Mutations in a minibinder against an OsmC-like protein

The starting design was a 90-residue minibinder modelled against an OsmC-like protein from Candidatus Methanofastidiosa, with its third strand lying along a strand of the target. All structures and changes in binding described here were computed, not measured.

Target sequence: MSKDTLKASVSWQKDMEYLCKDSVGHEILFGASKAFGGTGEYPIPLEGLLATAGACIAVNTQIILRQRGKDYTYFNVEVQGTRKDEYPRIFEKIHAKIKIKGNLEKDEVKEIIQEVITKFCPITVILGLTAELTWDYTMD

Starting binder sequence: SKKFKRAKVIADVEYDEKLGVYILSQVVIDKETGEEMNRGAMVRTIKALVRAFFDHAGLNIKEEIAKELAKRFRHLVKDEGAKHIEFNVN

The two are predicted to dock like this:
């Protein structure tokens, strides 16, 4: 197996519910919204994509901070997107609102957040190729 | 969102030729308080870049002033290749 190969499996469970596993067996559940006949019990895949973008930002920011001997003491990112009307209704705009706290310098945070979103996080880079991707951050 | 009446707007713009996108780093500084609002964007067109610059700047300015700033910003980026742009608003 190539060390650059990432894998995931998706197995239908029941109704419109799907069990997803990563390469080592961690579990994620997805479903369909009630509007499309799902139970509404689990996130729809499209909002899962937004959640993974947020997690990618958080993790890569922490990795870079730790490489510099630093860390945040609080991190939250809210990701929202608006969709095109034309099928397949991909995101037209995606915005990440970031709150980060710690003994951190303003210019360093500005540099790191931008580099994470535009260079180190593959998910936000991919999303930025098709959507207008924007972000803001606060340190308070 | 926050509205600024008297502000300094600083924009750094990069075009990534490999990805085919503009990358905006923007700071809006309230001239009265010194408070900073930091925003960024990754967009494929200059039109989207100009939209991001104004939508996220949170400026409380007249529409005709905003249109003139937009023309100036677009000209600096597109025609002059400017990568660092500063505007004073009011």
């Amino acid at each position: 197996m190539s060390k650059d190969t990432l894998k995931a499996s998706v197995s239908w469970q029941k109704d419109m519910e799907y069990l997803c596993k990563d390469s080592v067996g961690h579990e994620i559940l997805f479903g369909a919204s009630k509007a499309f006949g799902g139970t509404g019990e689990y996130p729809i895949p499209l909002e899962g994509l937004l959640a993974t973008a947020g997690a990618c930002i958080a993790v890569n920011t922490q990795i870079i901070l730790r490489q510099r001997g630093k860390d945040y003491t609080y991190f939250n990112v809210e990701v929202q997107g608006t969709r095109k009307d034309e099928y397949p209704r991909i995101f037209e705009k995606i915005h990440a609102k970031i709150k980060i706290k710690g003994n951190l310098e303003k210019d360093e945070v500005k540099e790191i957040i931008q580099e994470v979103i535009t260079k180190f996080c593959p998910i936000t880079v991919i999303l930025g190729l098709t959507a207008e991707l924007t972000w803001d951050y606060t340190m308070d | 969102s926050k509205k600024f009446k008297r502000a300094k707007v600083i924009a750094d713009v990069e075009y990534d030729e490999k990805l085919g996108v503009y990358i905006l780093s923007q700071v809006v500084i309230d001239k009265e308080t010194g408070e900073e609002m930091n925003r960024g964007a990754m967009v494929r067109t200059i039109k989207a870049l100009v939209r991001a610059f104004f939508d996220h700047a949170g400026l409380n300015i007249k529409e005709e002033i905003a249109k003139e700033l937009a023309k100036r910003f677009r000209h600096l980026v597109k025609d002059e290749g400017a990568k660092h742009i500063e505007f004073n608003v009011n």

Binder Asn38, Gly40 and Met42 made backbone hydrogen bonds to target Tyr137, Trp135 and Leu133. On one side of this pairing, binder Leu19, Ile23, Met42 and Arg44 covered a helical target surface including Thr118, Val125, Gly128 and Leu129. On the other, binder Val43, Ala48 and Arg51 gathered around target Glu132. Each variant was made from the current lead, the best design at that point. Residues below belong to the binder unless marked as the target's.

For Ala41 to Asn, Val43 to Ile and His56 to Arg, the predicted outcome was a large loss of affinity. Ala41 had lain close to the target strand, Val43 against target Glu132 and His56 against target Thr134. The variant could not be placed reliably. Three larger side chains may have crowded the pairing, but their effects could not be separated.

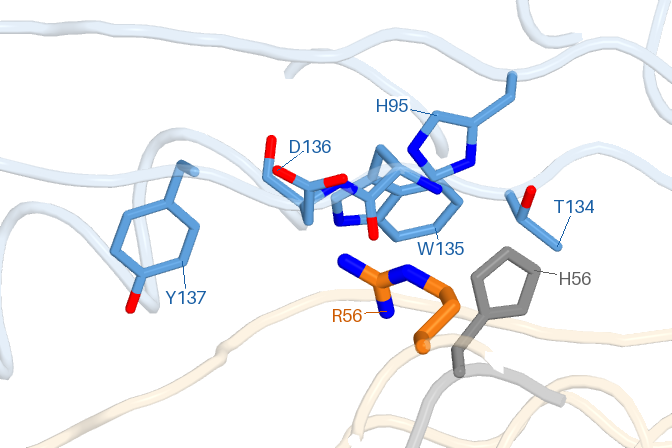
His56 to Arg laid onto the earlier pose, with the old side chain gray, the new one orange, and target residues including His95, Thr134 and Asp136 blue. Dashes in these pictures mark polar contacts in a single prediction; the description keeps to bonds found in a majority of the models.

The variant with Leu19 to Phe, Glu36 to Gln and Arg51 to Trp was predicted to be about as effective a binder as the current lead, and was not kept. Phe19 covered target Val125 and Leu129 as leucine had, and Gln36 made no lasting contact. Trp51 exchanged a salt bridge to target Glu132 for packing against target Lys93 and Thr134, perhaps an even trade because it also removed a positive charge near that lysine.

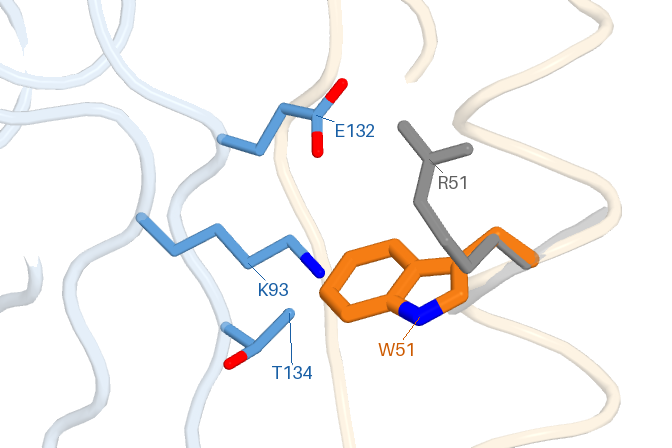
Arg51 to Trp, with target Lys93, Glu132 and Thr134.

Ala48 to Lys was predicted to make binding much weaker. The alanine, in the first helix, had rested against target Glu132. Although lysine offered a complementary charge, no dependable binding arrangement emerged, suggesting too little room for a long side chain.

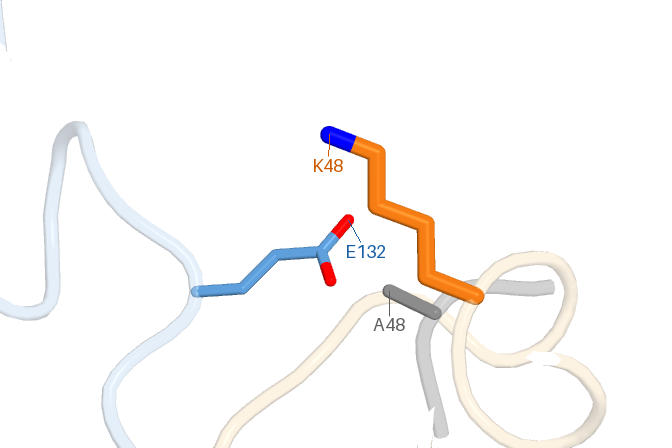
Ala48 to Lys laid onto the earlier pose, with target Glu132.

The Met42 to Val variant seemed, in the model, to bind less strongly than the current lead. Valine kept the backbone bond to target Leu133 and touched target Gly128 and Trp135, but lost methionine's packing against target Thr118 and Leu133. A short, branched side chain probably filled this space less well.

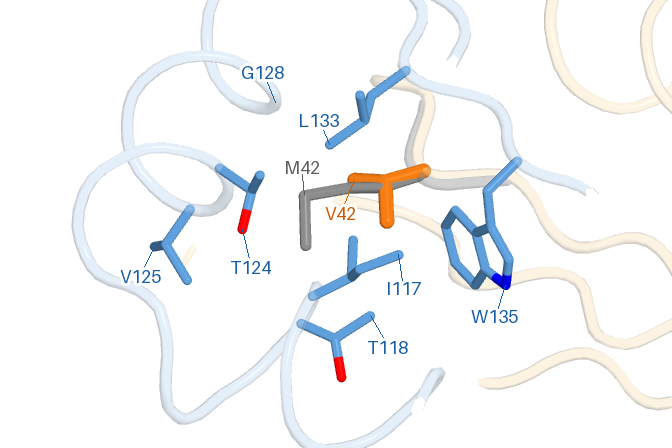
Met42 to Val, with target residues including Thr118, Gly128, Leu133 and Trp135.

For Val28 to Ile with Gly58 to Lys, the prediction was a gain of affinity, and this became the current lead. Neither position, in the second strand and first helix respectively, held a target contact before or after. Met42 gained packing against target Val125 and Trp135, while Ser25 lost its hydrogen bond to target Gln114 and His56 left target Thr134. Any benefit was presumably indirect.

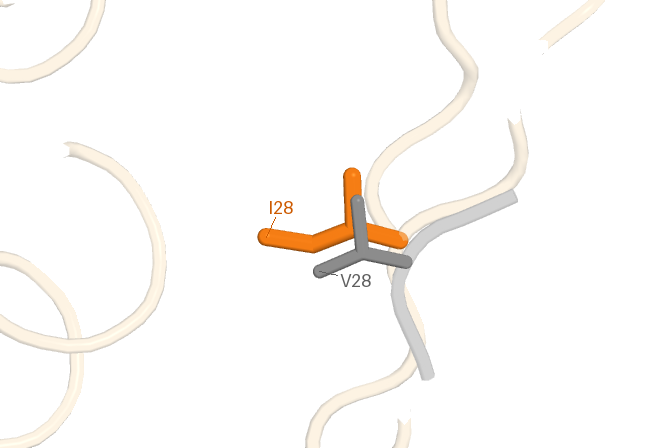
Val28 to Ile, with no target residue near enough to draw.

With Lys67 to Glu, the current lead became a weaker predicted binder. This second-helix position engaged the target with neither side chain, so the contacts did not explain the loss.

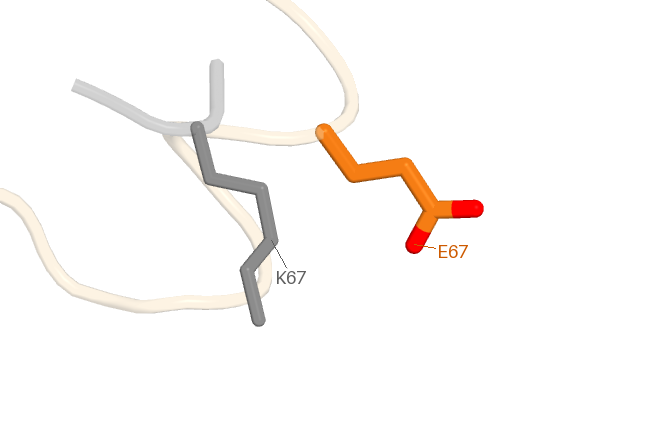
Lys67 to Glu, with the old binder laid onto the new pose and no target residue near enough to draw.

Ser25 to Met, Gln26 to Ser and Val27 to Ile were together predicted to make binding stronger, and all three were carried forward. Second-strand positions 25 and 27 had only grazed target Lys110 and now both packed against it, while position 26 stayed out of contact. The larger nonpolar side chains plausibly suited the lysine's hydrocarbon stem, though no mutation was tested alone.

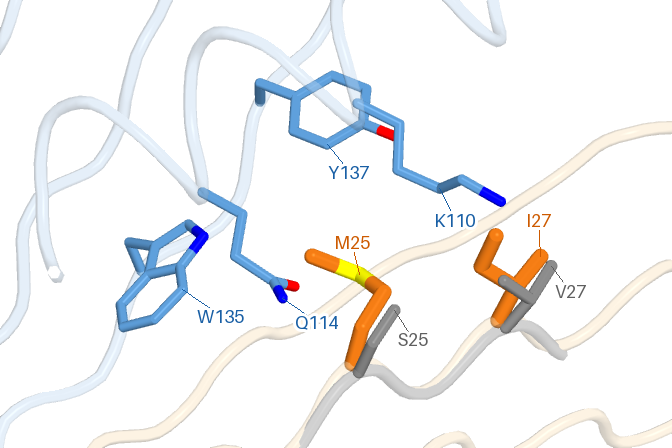
Ser25 to Met and Val27 to Ile, with target Lys110, Gln114, Trp135 and Tyr137.

The variant with Ile27 to Leu, Arg39 to Leu and Val43 to Ala appeared in the prediction to bind less strongly than the current lead. Leu27 lost the packing against target Lys110 and Ala43 no longer reached target Glu132, while position 39 touched only lightly either way. The lost packing may have outweighed gains elsewhere, including a salt bridge from Glu36 to target Lys106.

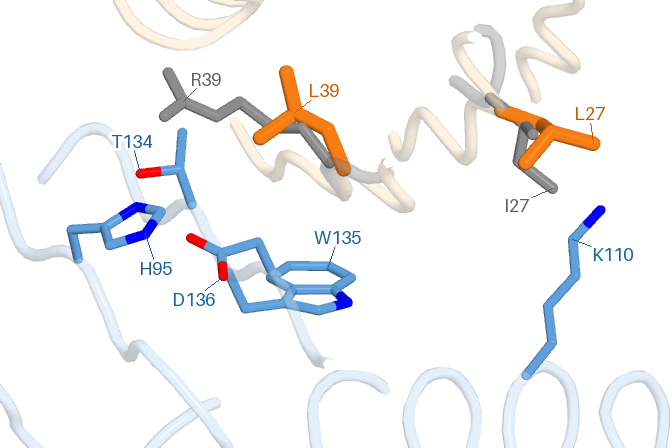
Arg39 to Leu and Ile27 to Leu, with target residues including His95, Lys110 and Trp135.

For Ala48 to Gly, the computed outcome was a large drop in affinity. Removing the methyl group removed the contact with target Glu132, and glycine may also have loosened the helix. Taken with the lysine result, this suggested a close fit for alanine.

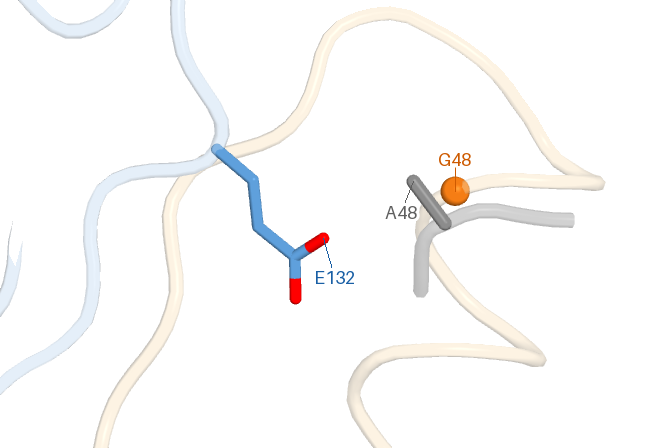
Ala48 to Gly, with target Glu132.

Val21 to Ile, Met25 to Leu and Arg44 to Thr produced a much weaker predicted binder. Position 25 shifted from target Lys110 to target Gln114 and Trp135. Ile21 remained marginal and Thr44 still met target Leu129, but Leu19 lost that residue, Ala48 lost target Glu132, and Asp55 came unfavorably near the same glutamate. The disturbance was too widespread to assign to one mutation.

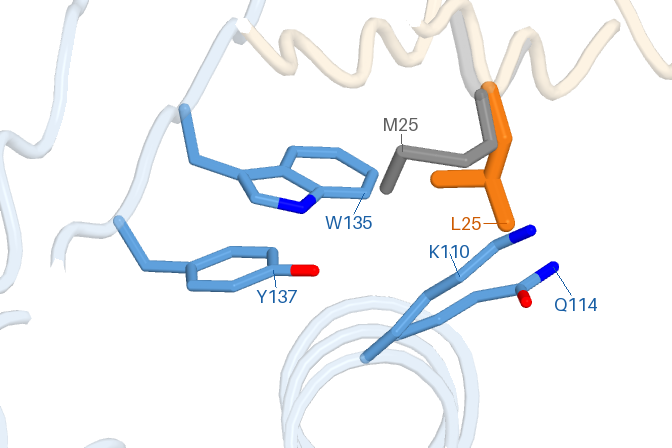
Met25 to Leu, with target Lys110, Gln114, Trp135 and Tyr137.

Lys67 to Glu, repeated on the newer lead, was predicted to leave binding about the same and was not adopted. The position again lay off the interface. The earlier penalty thus did not look like a general property of this charge reversal.

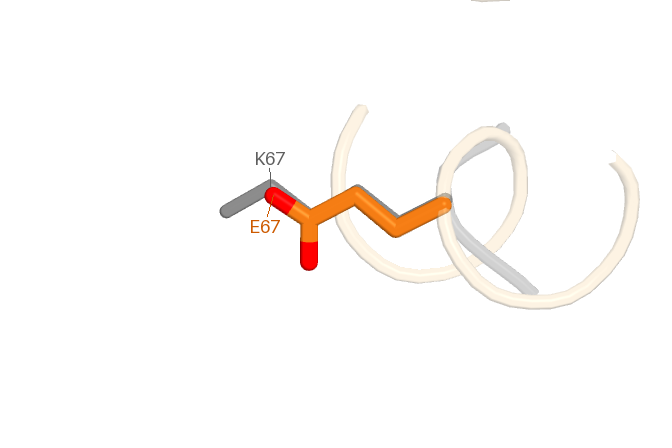
Lys67 to Glu, with no target residue near enough to draw.

The variant with Glu36 to Asn and Met42 to Gln seemed, as modelled, to bind far less strongly, and had no well-defined position on the target. Glu36 had only brushed target Lys106, whereas Met42 had nestled among target Thr118, Val125, Gly128 and Leu133. A polar amide in that largely nonpolar site was the likelier cause, although it was not isolated.

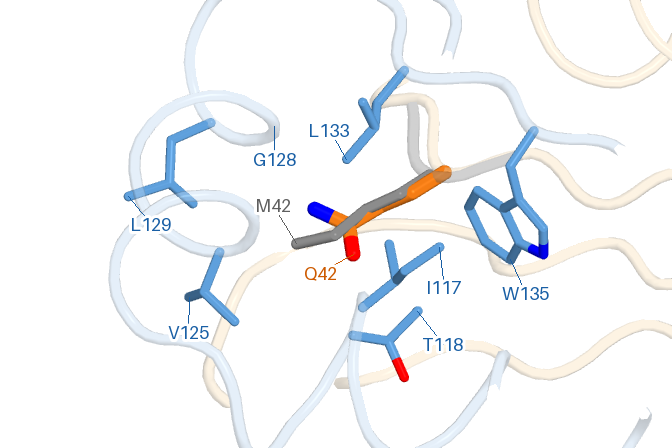
Met42 to Gln, with target residues including Thr118, Val125, Gly128 and Leu133.

For Ile23 to His with Ala48 to Ser, the predicted result was a loss of affinity. His23 kept isoleucine's contact with target Thr118 but lost the one with target Gln114. Ser48 still lay against target Glu132 and added a hydrogen bond to it. That bond may not have repaid the cost of making two packing residues more polar.

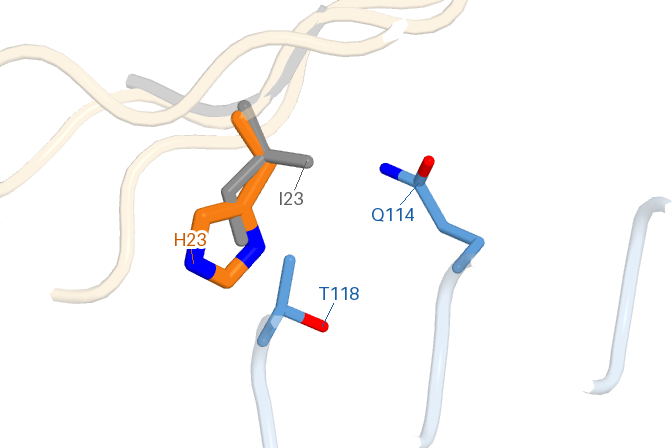
Ile23 to His, with target Gln114 and Thr118.

With Glu36 to Gln and Asp55 to Arg, the design was expected to be a far weaker binder. Position 36 still only skimmed target Lys106. Unlike the aspartate, Arg55 reached the target, forming a salt bridge with target Glu132 but also approaching target Lys93. Repulsion or competition with Arg51 may have contributed, though the contacts did not clearly account for so large a loss.

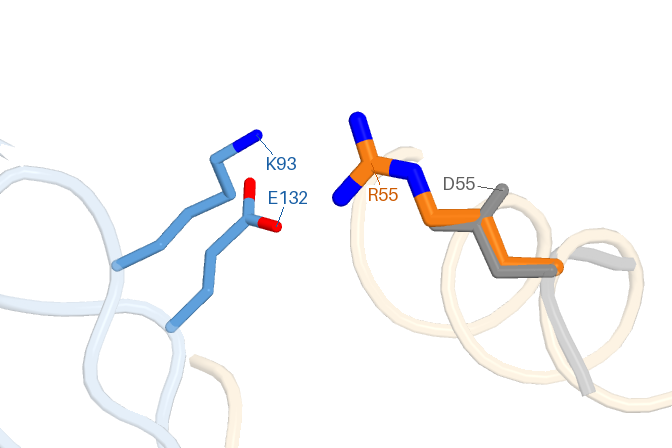
Asp55 to Arg, with target Lys93 and Glu132.

Glu14 to Phe with Leu24 to Met was predicted to make little difference to binding, and the current lead stayed. Glu14, in the first strand, had been at the fringe of target Gln114 and Lys119, and Phe14 found no stable partner. Met24, like leucine, only grazed target Trp135. Neither mutation added appreciable packing.

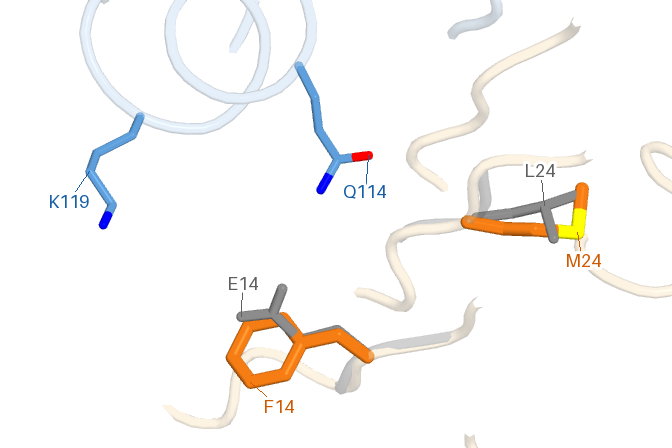
Leu24 to Met and Glu14 to Phe, with target Gln114 and Lys119.

The Met37 to Lys variant appeared, by prediction, to bind more strongly, and became the current lead. Neither side chain at this third-strand position held a target contact. Neighboring Glu36 gained a salt bridge to target Lys106, but that bridge had also appeared in unimproved variants, so the contacts left the gain unexplained.

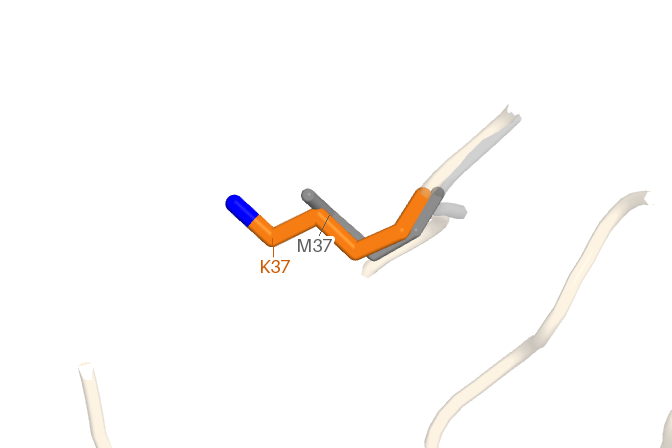
Met37 to Lys, with no target residue near enough to draw.

For Asn38 to Lys, Arg39 to Gln and Gly40 to Met, the prediction was a large loss of affinity, with no reliable complex. The original residues had run along target Thr134 to Tyr137, with Asn38 and Gly40 hydrogen bonding to the target backbone. A bulky side chain in place of glycine could have obstructed the pairing, as could the other changes.

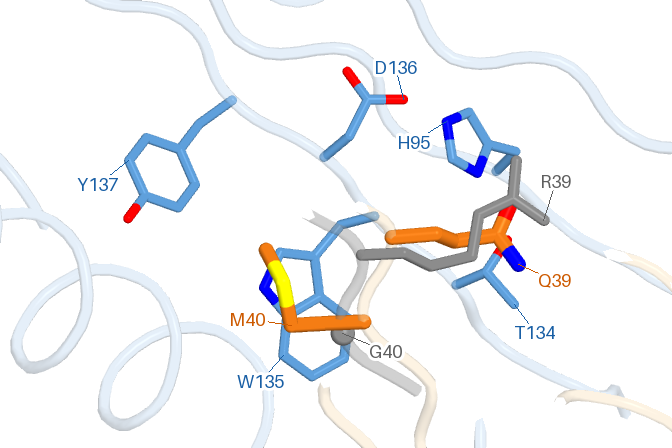
Gly40 to Met and Arg39 to Gln, with target His95 and Thr134 to Tyr137.

Ala41 to Val with Met42 to Ile gave a much weaker binder in the model. Val41 gained packing against target Thr134. Ile42 kept the backbone bond and reached target Trp135, but lost target Val125 and Gly128, while Ala48 came away from target Glu132. As with Val42, branching next to the backbone may have fitted poorly, though either mutation could have been responsible.

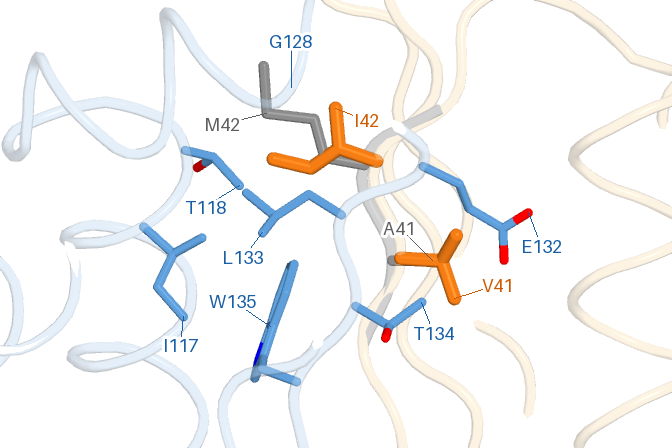
Met42 to Ile and Ala41 to Val, with target residues including Thr118, Leu133, Thr134 and Trp135.

Glu14 to Asp, Asn38 to Asp and Arg44 to Glu were predicted to weaken binding greatly, and no convincing placement was found. Glu14 had been peripheral, but Asn38 had lain against target Asp136 and Tyr137, and Arg44 against target Leu129. New negative charges at both ends of the pairing may have been repelled by target Asp136 and Glu132.

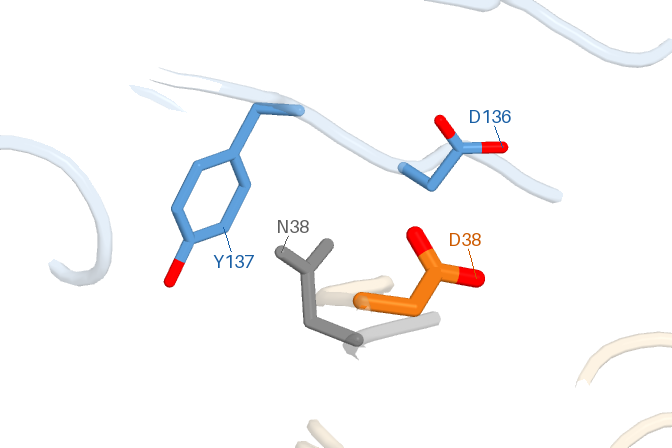
Asn38 to Asp laid onto the earlier pose, with target Asp136 and Tyr137.

The best design overall carried Ser25 to Met, Gln26 to Ser, Val27 to Ile, Val28 to Ile, Met37 to Lys and Gly58 to Lys. It was predicted to bind far better than the start, with a confidently modelled interface.

Final binder sequence: SKKFKRAKVIADVEYDEKLGVYILMSIIIDKETGEEKNRGAMVRTIKALVRAFFDHAKLNIKEEIAKELAKRFRHLVKDEGAKHIEFNVN

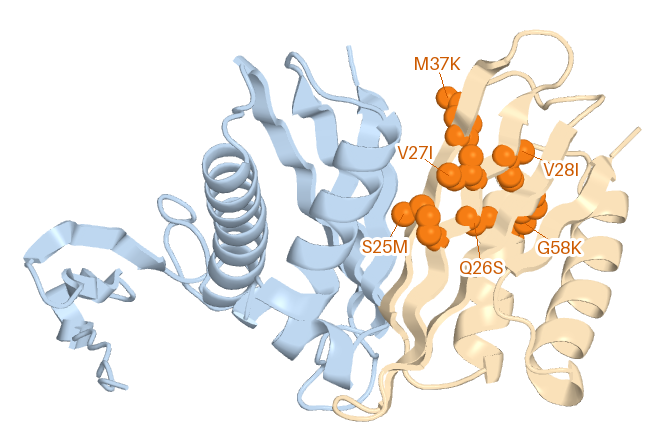
The final complex, with the target pale blue, the binder pale orange and side chains that differ from the start as orange spheres.

The predictions favored a binder that paired with target Leu133 to Tyr137 through Asn38, Gly40 and Met42. The clearest preferences were for long, flexible, nonpolar methionine at 42 and for alanine at 48, against target Glu132. Combined mutations gave less direct support for keeping positions 40 and 41 small, keeping Val43, and placing nonpolar Ile23 against target Gln114 and Thr118, with Met25 and Ile27 near target Lys110. Leu19 and Arg51 also contacted the target, but tolerated aromatic replacements in one shared variant. The predictions argued against branched or polar replacements at 42, lysine or glycine at 48, and added bulk or negative charge along the paired strand. Variants that added a salt bridge or hydrogen bond to target Glu132 also fared worse, so preserving the close packing there looked the safer course.